The target was a DUF5753 domain-containing protein from Dactylosporangium.

Target sequence: MRNFYESPELVVTMDHFVILRPAHVQYRLDFLEGVYVLQHPRSGRTRPAQEIRAQYGVHDVRLFHTSDRQTFGQVRRALIRALEWRAHYATSAEA

Starting minibinder sequence: SERTARAIWIYASILSDIADKQGDKEAHREAIKNFELAVKTLPGFSSKIAKLQVEASKSYLKDNQ

Here is the predicted structure of the unmutated complex.
């Protein structure tokens, strides 16, 4: 069983979205709702940062942010892959 | 039917995973078409995931023109 994404800053597993830097924070995937992307307004000529946000319990939390489009895409797709896996399992178990 | 929509959704999910691994733009485009078809019938939670999958594939295509 392999992680969907691994870096020094972040790990996405079957069950958790784990932030390692700047501090260790762990989010259970089954408690994430309403995952969405927030694009920052452009500041000067630099590429604006993007955020992955979600509802976690009663809070709206920022799961990840970067201005690196490649890294952002990789993390976003990894999170969605993990959520997709969980959703397919839940659907299959109901059948 | 809901079972048919789930089958389409699973197919599209597999296709998008392959598309990511191979960097295959056409596979992403095909996955988007199938996700959008499935969204019409999928129940609320599954429909939300499929919409996120569409957005992710479209963002890939935009960033890799």
């Amino acid at each position: 069983m392999r992680n969907f994404y691994e870096s020094p800053e972040l790990v996405v597993t079957m069950d958790h979205f784990v932030i390692l830097r700047p501090a260790h924070v762990q989010y259970r995937l089954d408690f994430l709702e309403g995952v969405y992307v927030l694009q920052h307004p452009r500041s000067g000529r630099t590429r604006p940062a993007q955020e992955i946000r979600a509802q976690y319990g009663v809070h709206d939390v920022r799961l990840f942010h970067t201005s690196d489009r490649q890294t952002f895409g990789q993390v976003r797709r990894a999170l969605i892959r993990a959520l997709e896996w969980r959703a397919h399992y839940a659907t299959s178990a109901e059948a | 039917s809901e079972r048919t929509a789930r089958a389409i959704w699973i197919y599209a999910s597999i296709l998008s995973d392959i598309a990511d691994k191979q960097g295959d733009k056409e596979a992403h485009r095909e996955a988007i078409k199938n996700f959008e078809l499935a969204v019409k019938t999928l129940p609320g939670f599954s429909s939300k995931i499929a919409k996120l999958q569409v957005e992710a594939s479209k963002s890939y295509l935009k960033d890799n023109q």

However plausible they seem, all structures and binding effects described here were computed, not measured.

## Mutant 1: G44A

The binder swap G44A was computed to be unfavorable, so the starting design remained the incumbent, the best design so far. The swap added a methyl group to a flexible loop glycine. Neither version could be placed reliably on the target, so contacts could not explain the difference.

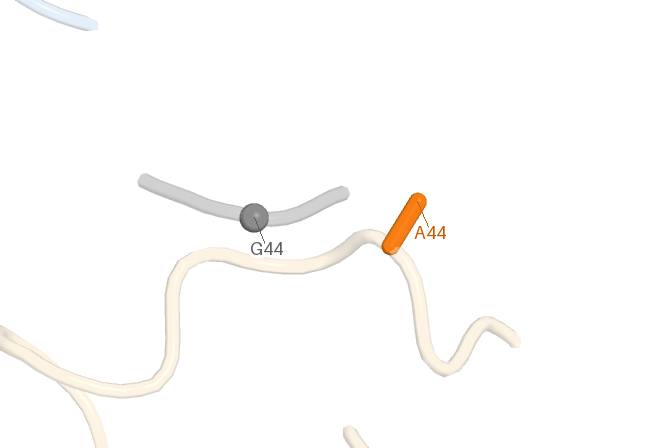
G44A is shown with the old binder overlaid on the new pose, the old side chain gray and the new one orange, with no target residue (blue in the close-ups) near enough to draw. Only one of the repeated predictions is pictured each time, with dashes for its possible hydrogen bonds; the text follows the consensus of the predictions, so the two can differ.

## Mutant 2: T41I/Q53M/A56S

With T41I/Q53M/A56S, the design was expected to be a far stronger binder, and it became the incumbent. A defined binding pose now emerged. On binder helix 3, M53 lay against target R77 and I80, while S56 touched R77 and hydrogen-bonded to it through both side chain and backbone. Binder I41, on helix 2, made no lasting target contact.

Methionine plausibly suited the nonpolar surface formed by an isoleucine and an arginine's stem, and serine offered a hydroxyl in little space. Because the swaps came together, none could be credited alone.

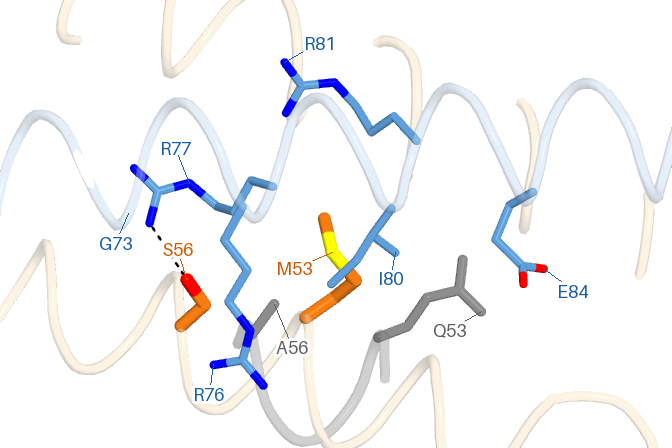
Q53M and A56S are shown with target G73, R76, R77, I80, R81 and E84.

## Mutant 3: V54L

V54L was computed to be strongly unfavorable and was dropped. Neither residue at this helix 3 position held a steady contact with the target. Elsewhere, binder S59 lost its hydrogen bond to target R69, although binder W9, D20 and L52 gained contacts with target E84, Q74 and I80, respectively. The larger leucine may have altered how the binder's helices fitted together, and the added contacts evidently did not compensate.

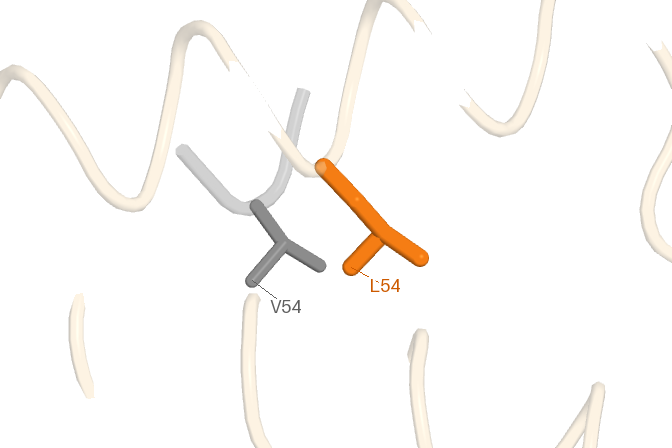
V54L is shown with no target residue close enough to draw.

## Mutant 4: L52V

The L52V mutant was expected to be a stronger binder and took over as the incumbent. On helix 3, leucine had only grazed target R76 and I80, whereas valine settled against I80. The shorter, branched side chain probably fitted this hydrophobic spot more neatly.

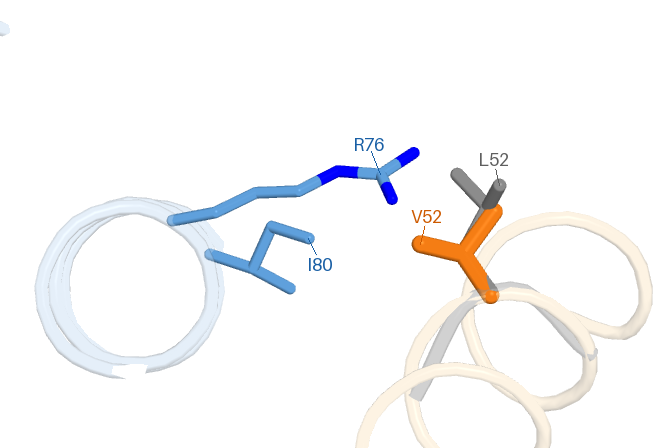
L52V is shown beside target R76 and I80.

## Mutant 5: E55Y

A much weaker binder was expected from E55Y, and the incumbent stayed. Binder E55, on helix 3, had no persistent target partner, yet the mutant lacked a reliable pose. Direct contacts did not explain this, though losing a negative charge near an arginine-rich target surface may have mattered.

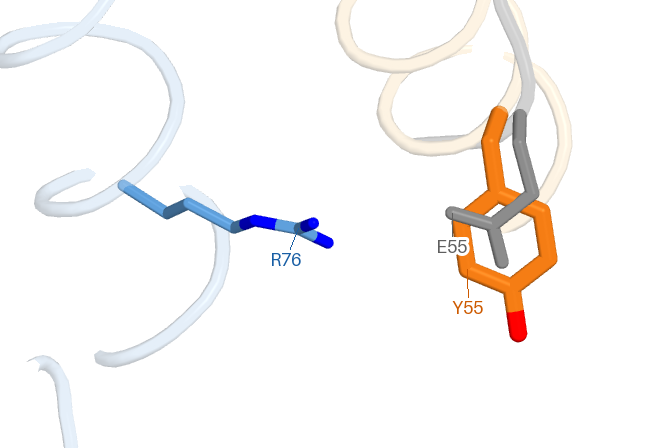
E55Y is overlaid on the earlier pose near target R76.

## Mutant 6: N64E

N64E was computed to be highly unfavorable and was not kept. Asparagine, in the binder's C-terminal tail, had only brushed target Q70, and with glutamate no dependable pose was found. The new side chain was longer and charged, but so faint a contact hardly accounted for the size of the effect.

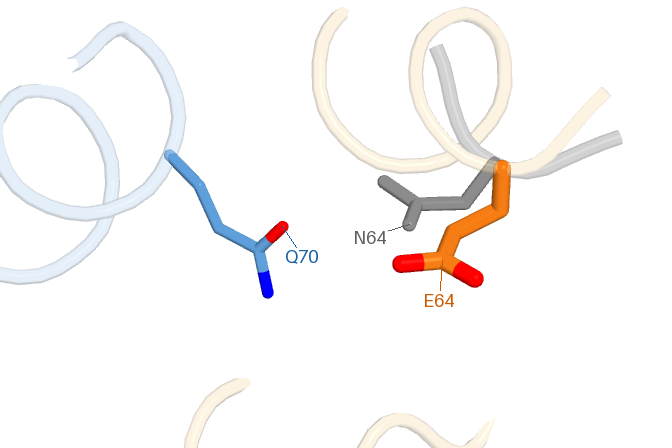
N64E is overlaid on the earlier pose beside target Q70.

## Mutant 7: Y60L

The swap Y60L was expected to make a far weaker binder, leaving the incumbent in place. Tyrosine on helix 3 had lightly touched target Q70 and R77, and the leucine version could not be placed with confidence. The ring or its hydroxyl may have contributed more than those light contacts suggested.

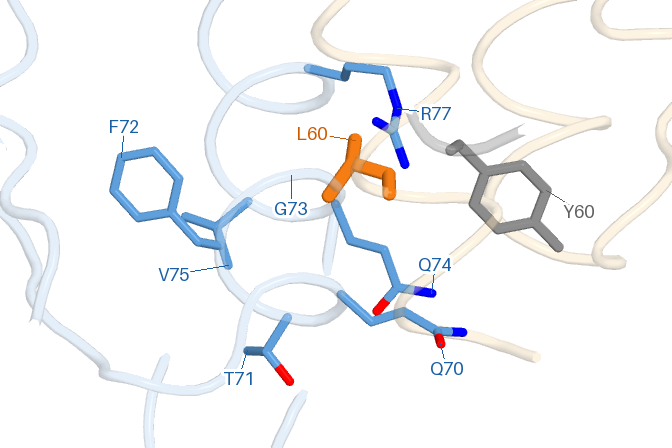
Y60L is overlaid on the earlier pose near target Q70, G73, Q74 and R77.

## Mutant 8: W9Y/D20E/K21R

Together, W9Y/D20E/K21R were computed to be very unfavorable and were discarded. On binder helix 1, W9 had rested against target E84 and H88 and hydrogen-bonded to H88. Binder D20 had formed salt bridges with target R77 and R81, and binder K21 had hydrogen-bonded to the backbone of target N3.

Each swap preserved aromatic character or charge, yet no clear pose survived. Exact length and shape probably mattered at one or more of these positions.

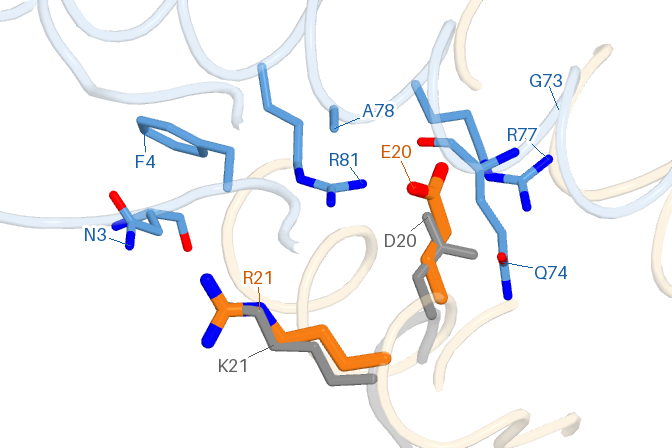
D20E and K21R are overlaid on the earlier pose near target N3, F4, R77 and R81.

## Mutant 9: R6Q/S13G/K21M

The R6Q/S13G/K21M mutant was expected to be a much weaker binder and was set aside. On helix 1, R6 had hydrogen-bonded to target H88 and touched T91, S13 had skimmed target R81, and K21 had reached the backbone of target N3. The mutant had no trustworthy pose. Methionine could not donate lysine's hydrogen bond, and glycine may have loosened the helix, but these effects could not be separated.

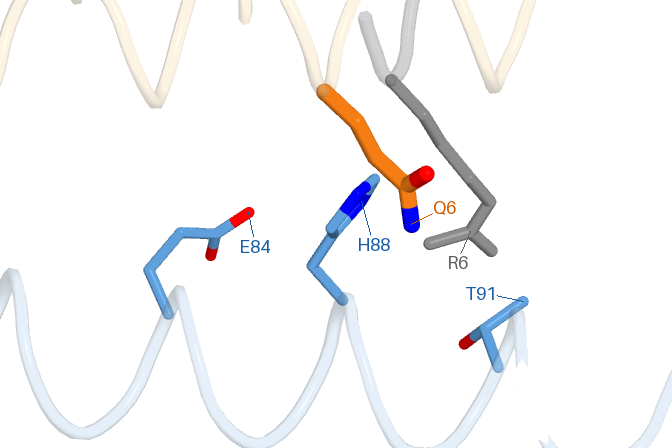
R6Q is shown with target E84, H88 and T91.

## Mutant 10: W9Y/D20E/S56D

W9Y/D20E/S56D was computed to be sharply unfavorable, and the incumbent held. The pose became uncertain once the swaps altered binder W9's contacts with target E84 and H88, binder D20's salt bridges, and binder S56's hydrogen bonds to target R77.

Aspartate might have seemed a natural partner for that arginine, but the extra charge did not rescue the combination. The W9Y/D20E pair, shared with mutant 8, was a plausible cause, though unproven.

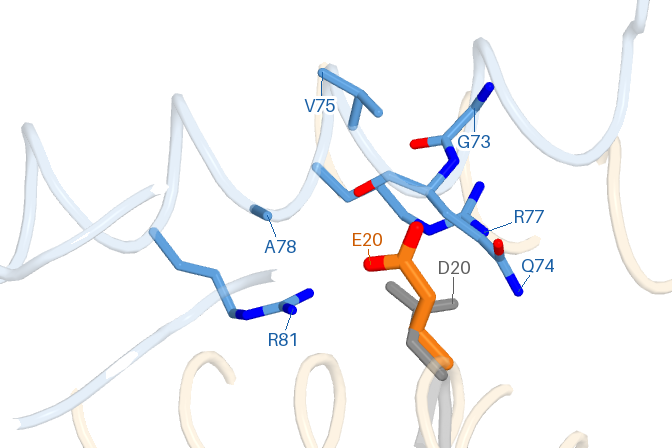
D20E is overlaid on the earlier pose near target Q74, R77 and R81.

## Mutant 11: M53N/Y60V/D63S

A far weaker binder was expected from M53N/Y60V/D63S, so none of these swaps was carried forward. Along helix 3, M53 had covered target R77 and I80, Y60 had grazed target Q70 and R77, and D63 had formed a salt bridge with target R69. The swaps removed nonpolar surface and a charge at once, and either loss could have left the mutant without a settled pose.

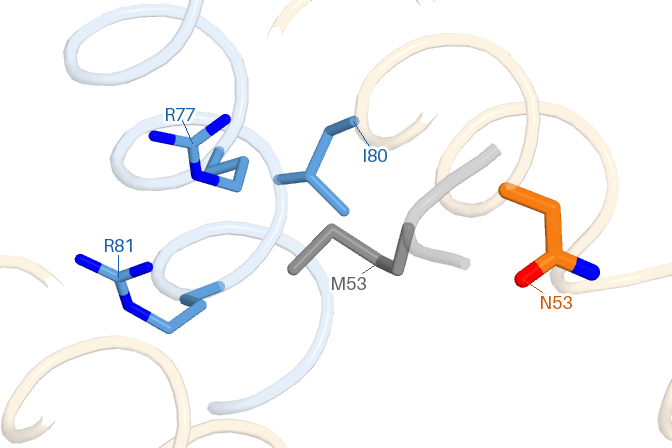
M53N is overlaid on the earlier pose with target R77, I80 and R81.

## Mutant 12: H28R

H28R was computed to be strongly unfavorable and was rejected. Histidine on binder helix 2 had leaned against target R77, and with arginine there was no convincing pose. A long, positively charged side chain beside R77 probably brought repulsion, crowding or both.

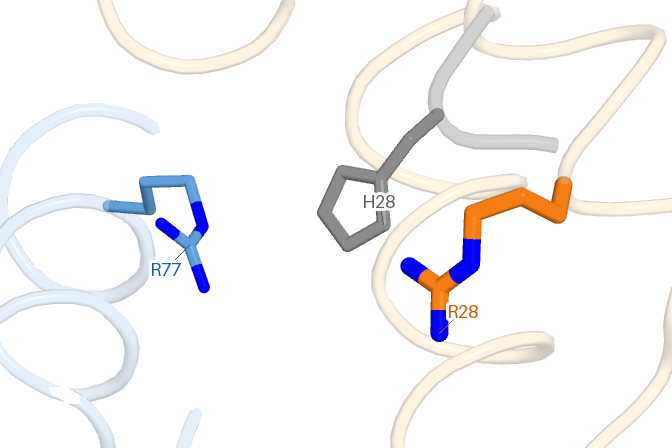
H28R is overlaid on the earlier pose next to target R77.

## Mutant 13: F45Y

The swap F45Y was computed to be roughly neutral, and the incumbent was retained. Phenylalanine, in the loop before binder helix 3, had lain against target H88. Tyrosine kept no steady contact, and binder R6 also lost its hydrogen bond to H88. That both could go at little cost suggested that they contributed little.

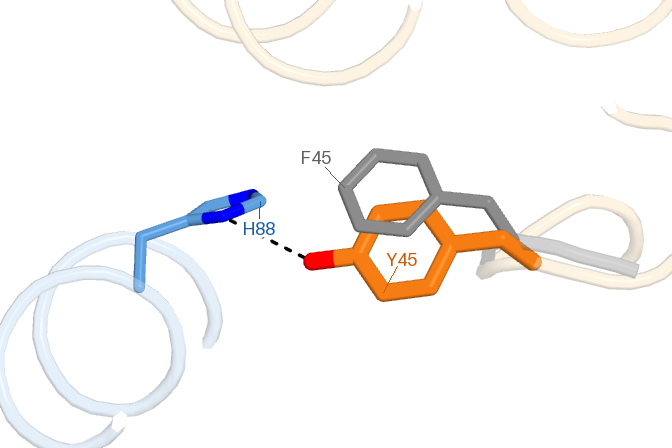
F45Y is shown near target H88.

## Mutant 14: W9R/E55D/Y60Q

With W9R/E55D/Y60Q, the design was expected to be a much weaker binder and was passed over. Binder W9 had met target E84 and H88, binder Y60 had brushed target Q70 and R77, and binder E55 had no regular partner. No reliable pose remained. Losing the aromatic rings was a plausible cause, but positions 55 and 60 had each been sensitive alone, so the blame could not be assigned.

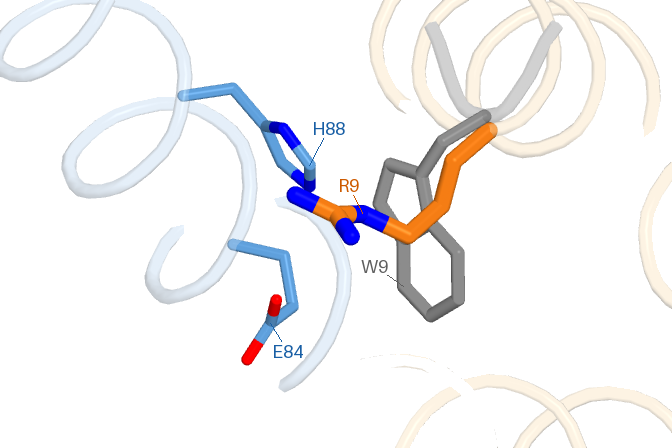
W9R is overlaid on the earlier pose with target E84 and H88.

## Mutant 15: S46K

S46K was computed to be favorable, and this mutant became the incumbent. Serine, in the loop before helix 3, had scarcely reached target E84, whereas lysine formed a salt bridge with it. Binder D20 also gained a backbone hydrogen bond to target Q74.

Meanwhile, target H88 lost its hydrogen bond from binder R6 and its packing with binder W9 and F45. Lysine's reach and complementary charge apparently outweighed those losses, in keeping with mutant 13.

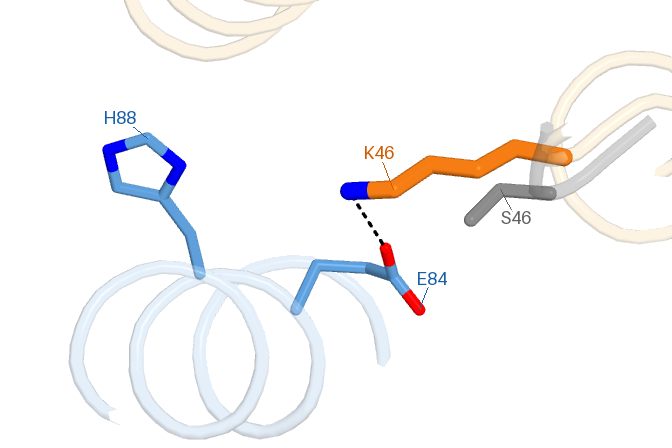
S46K is shown with target E84 and H88.

## Mutant 16: D20Y/K46F/S59N

The combination D20Y/K46F/S59N was expected to give a far weaker binder and was not adopted. Binder D20 had engaged target Q74, R77 and R81, binder K46 had paired with target E84, and binder S59 had hydrogen-bonded to target R69. The mutant could not be positioned reliably. Uncharged aromatic rings could not replace the salt bridges, a likely cause, although S59N may also have contributed.

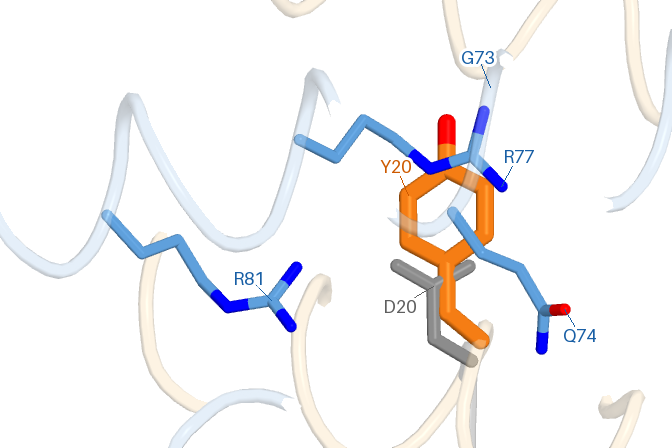
D20Y is overlaid on the earlier pose with target G73, Q74, R77 and R81.

## Mutant 17: I49L/V52L/K58Q

I49L/V52L/K58Q, all on helix 3, was computed to be unfavorable, and the incumbent stood. The leucines at 49 and 52 still lay against target E84 and I80, respectively, and position 58 remained without a steady partner. Binder D20, however, lost its backbone hydrogen bond to target Q74. The result agreed with the earlier preference for valine at 52, without isolating it.

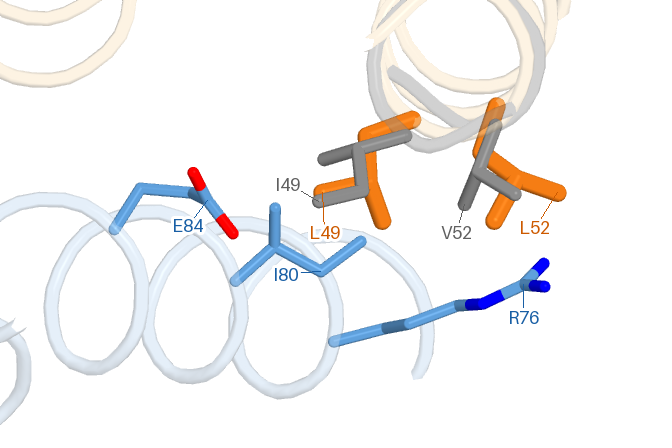
V52L and I49L are shown with target R76, I80 and E84.

## Mutant 18: H28R

Made this time on the incumbent carrying K46, H28R was again expected to yield a much weaker binder and was dropped. Arginine lost histidine's contact with target R77, and the pose shifted. Binder W9 moved from target E84 to R77, while binder R6 gained packing and a salt bridge with E84. Binder I10 left target H88, and binder S16 lost its hydrogen bond to target R81. Both H28R results suggested that arginine was poorly tolerated next to R77.

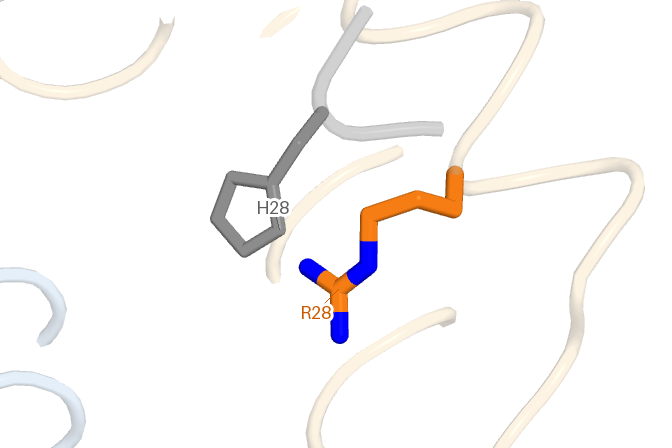
H28R is shown with the old binder overlaid on the new pose and no target residue close enough to draw.

## What the predictions favored

The best design was mutant 15, which carried T41I/S46K/L52V/Q53M/A56S. It had a confidently predicted interface and was expected to be a far stronger binder than the start.

Final sequence: SERTARAIWIYASILSDIADKQGDKEAHREAIKNFELAVKILPGFKSKIAKVMVESSKSYLKDNQ

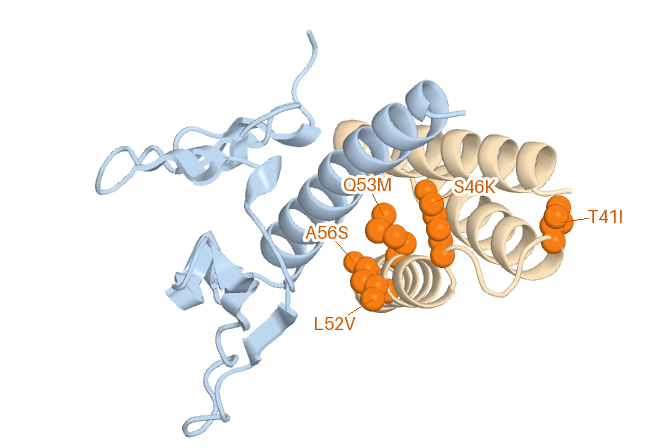
The final complex is shown with the target pale blue, the binder pale orange and the side chains changed from the start as orange spheres.

The predictions favored acidic and small polar side chains facing the arginines on the target's helical surface. Binder D20 bridged target R77 and R81, binder D17 and S16 engaged R81, binder S56 hydrogen-bonded to R77, and binder S59 and D63 met target R69. Lysine suited binder position 46, opposite target E84, and position 21, opposite the backbone of target N3.

Close packing complemented these polar links. The favored binder placed methionine at 53 and a compact valine at 52 against target I80, with M53 and H28 also against target R77. Binder W9 and I49 lay along target E84, binder I10 against target W85 and H88, and binder Y60 against target Q70.

The predictions disfavored arginine at binder position 28, leucine at 52, 54 or 60, tyrosine at 55 and glutamate at 64, even though several of these positions made little or no target contact. They also disfavored every combination that replaced binder W9, D20 or K21, including swaps that kept the same charge or aromatic character.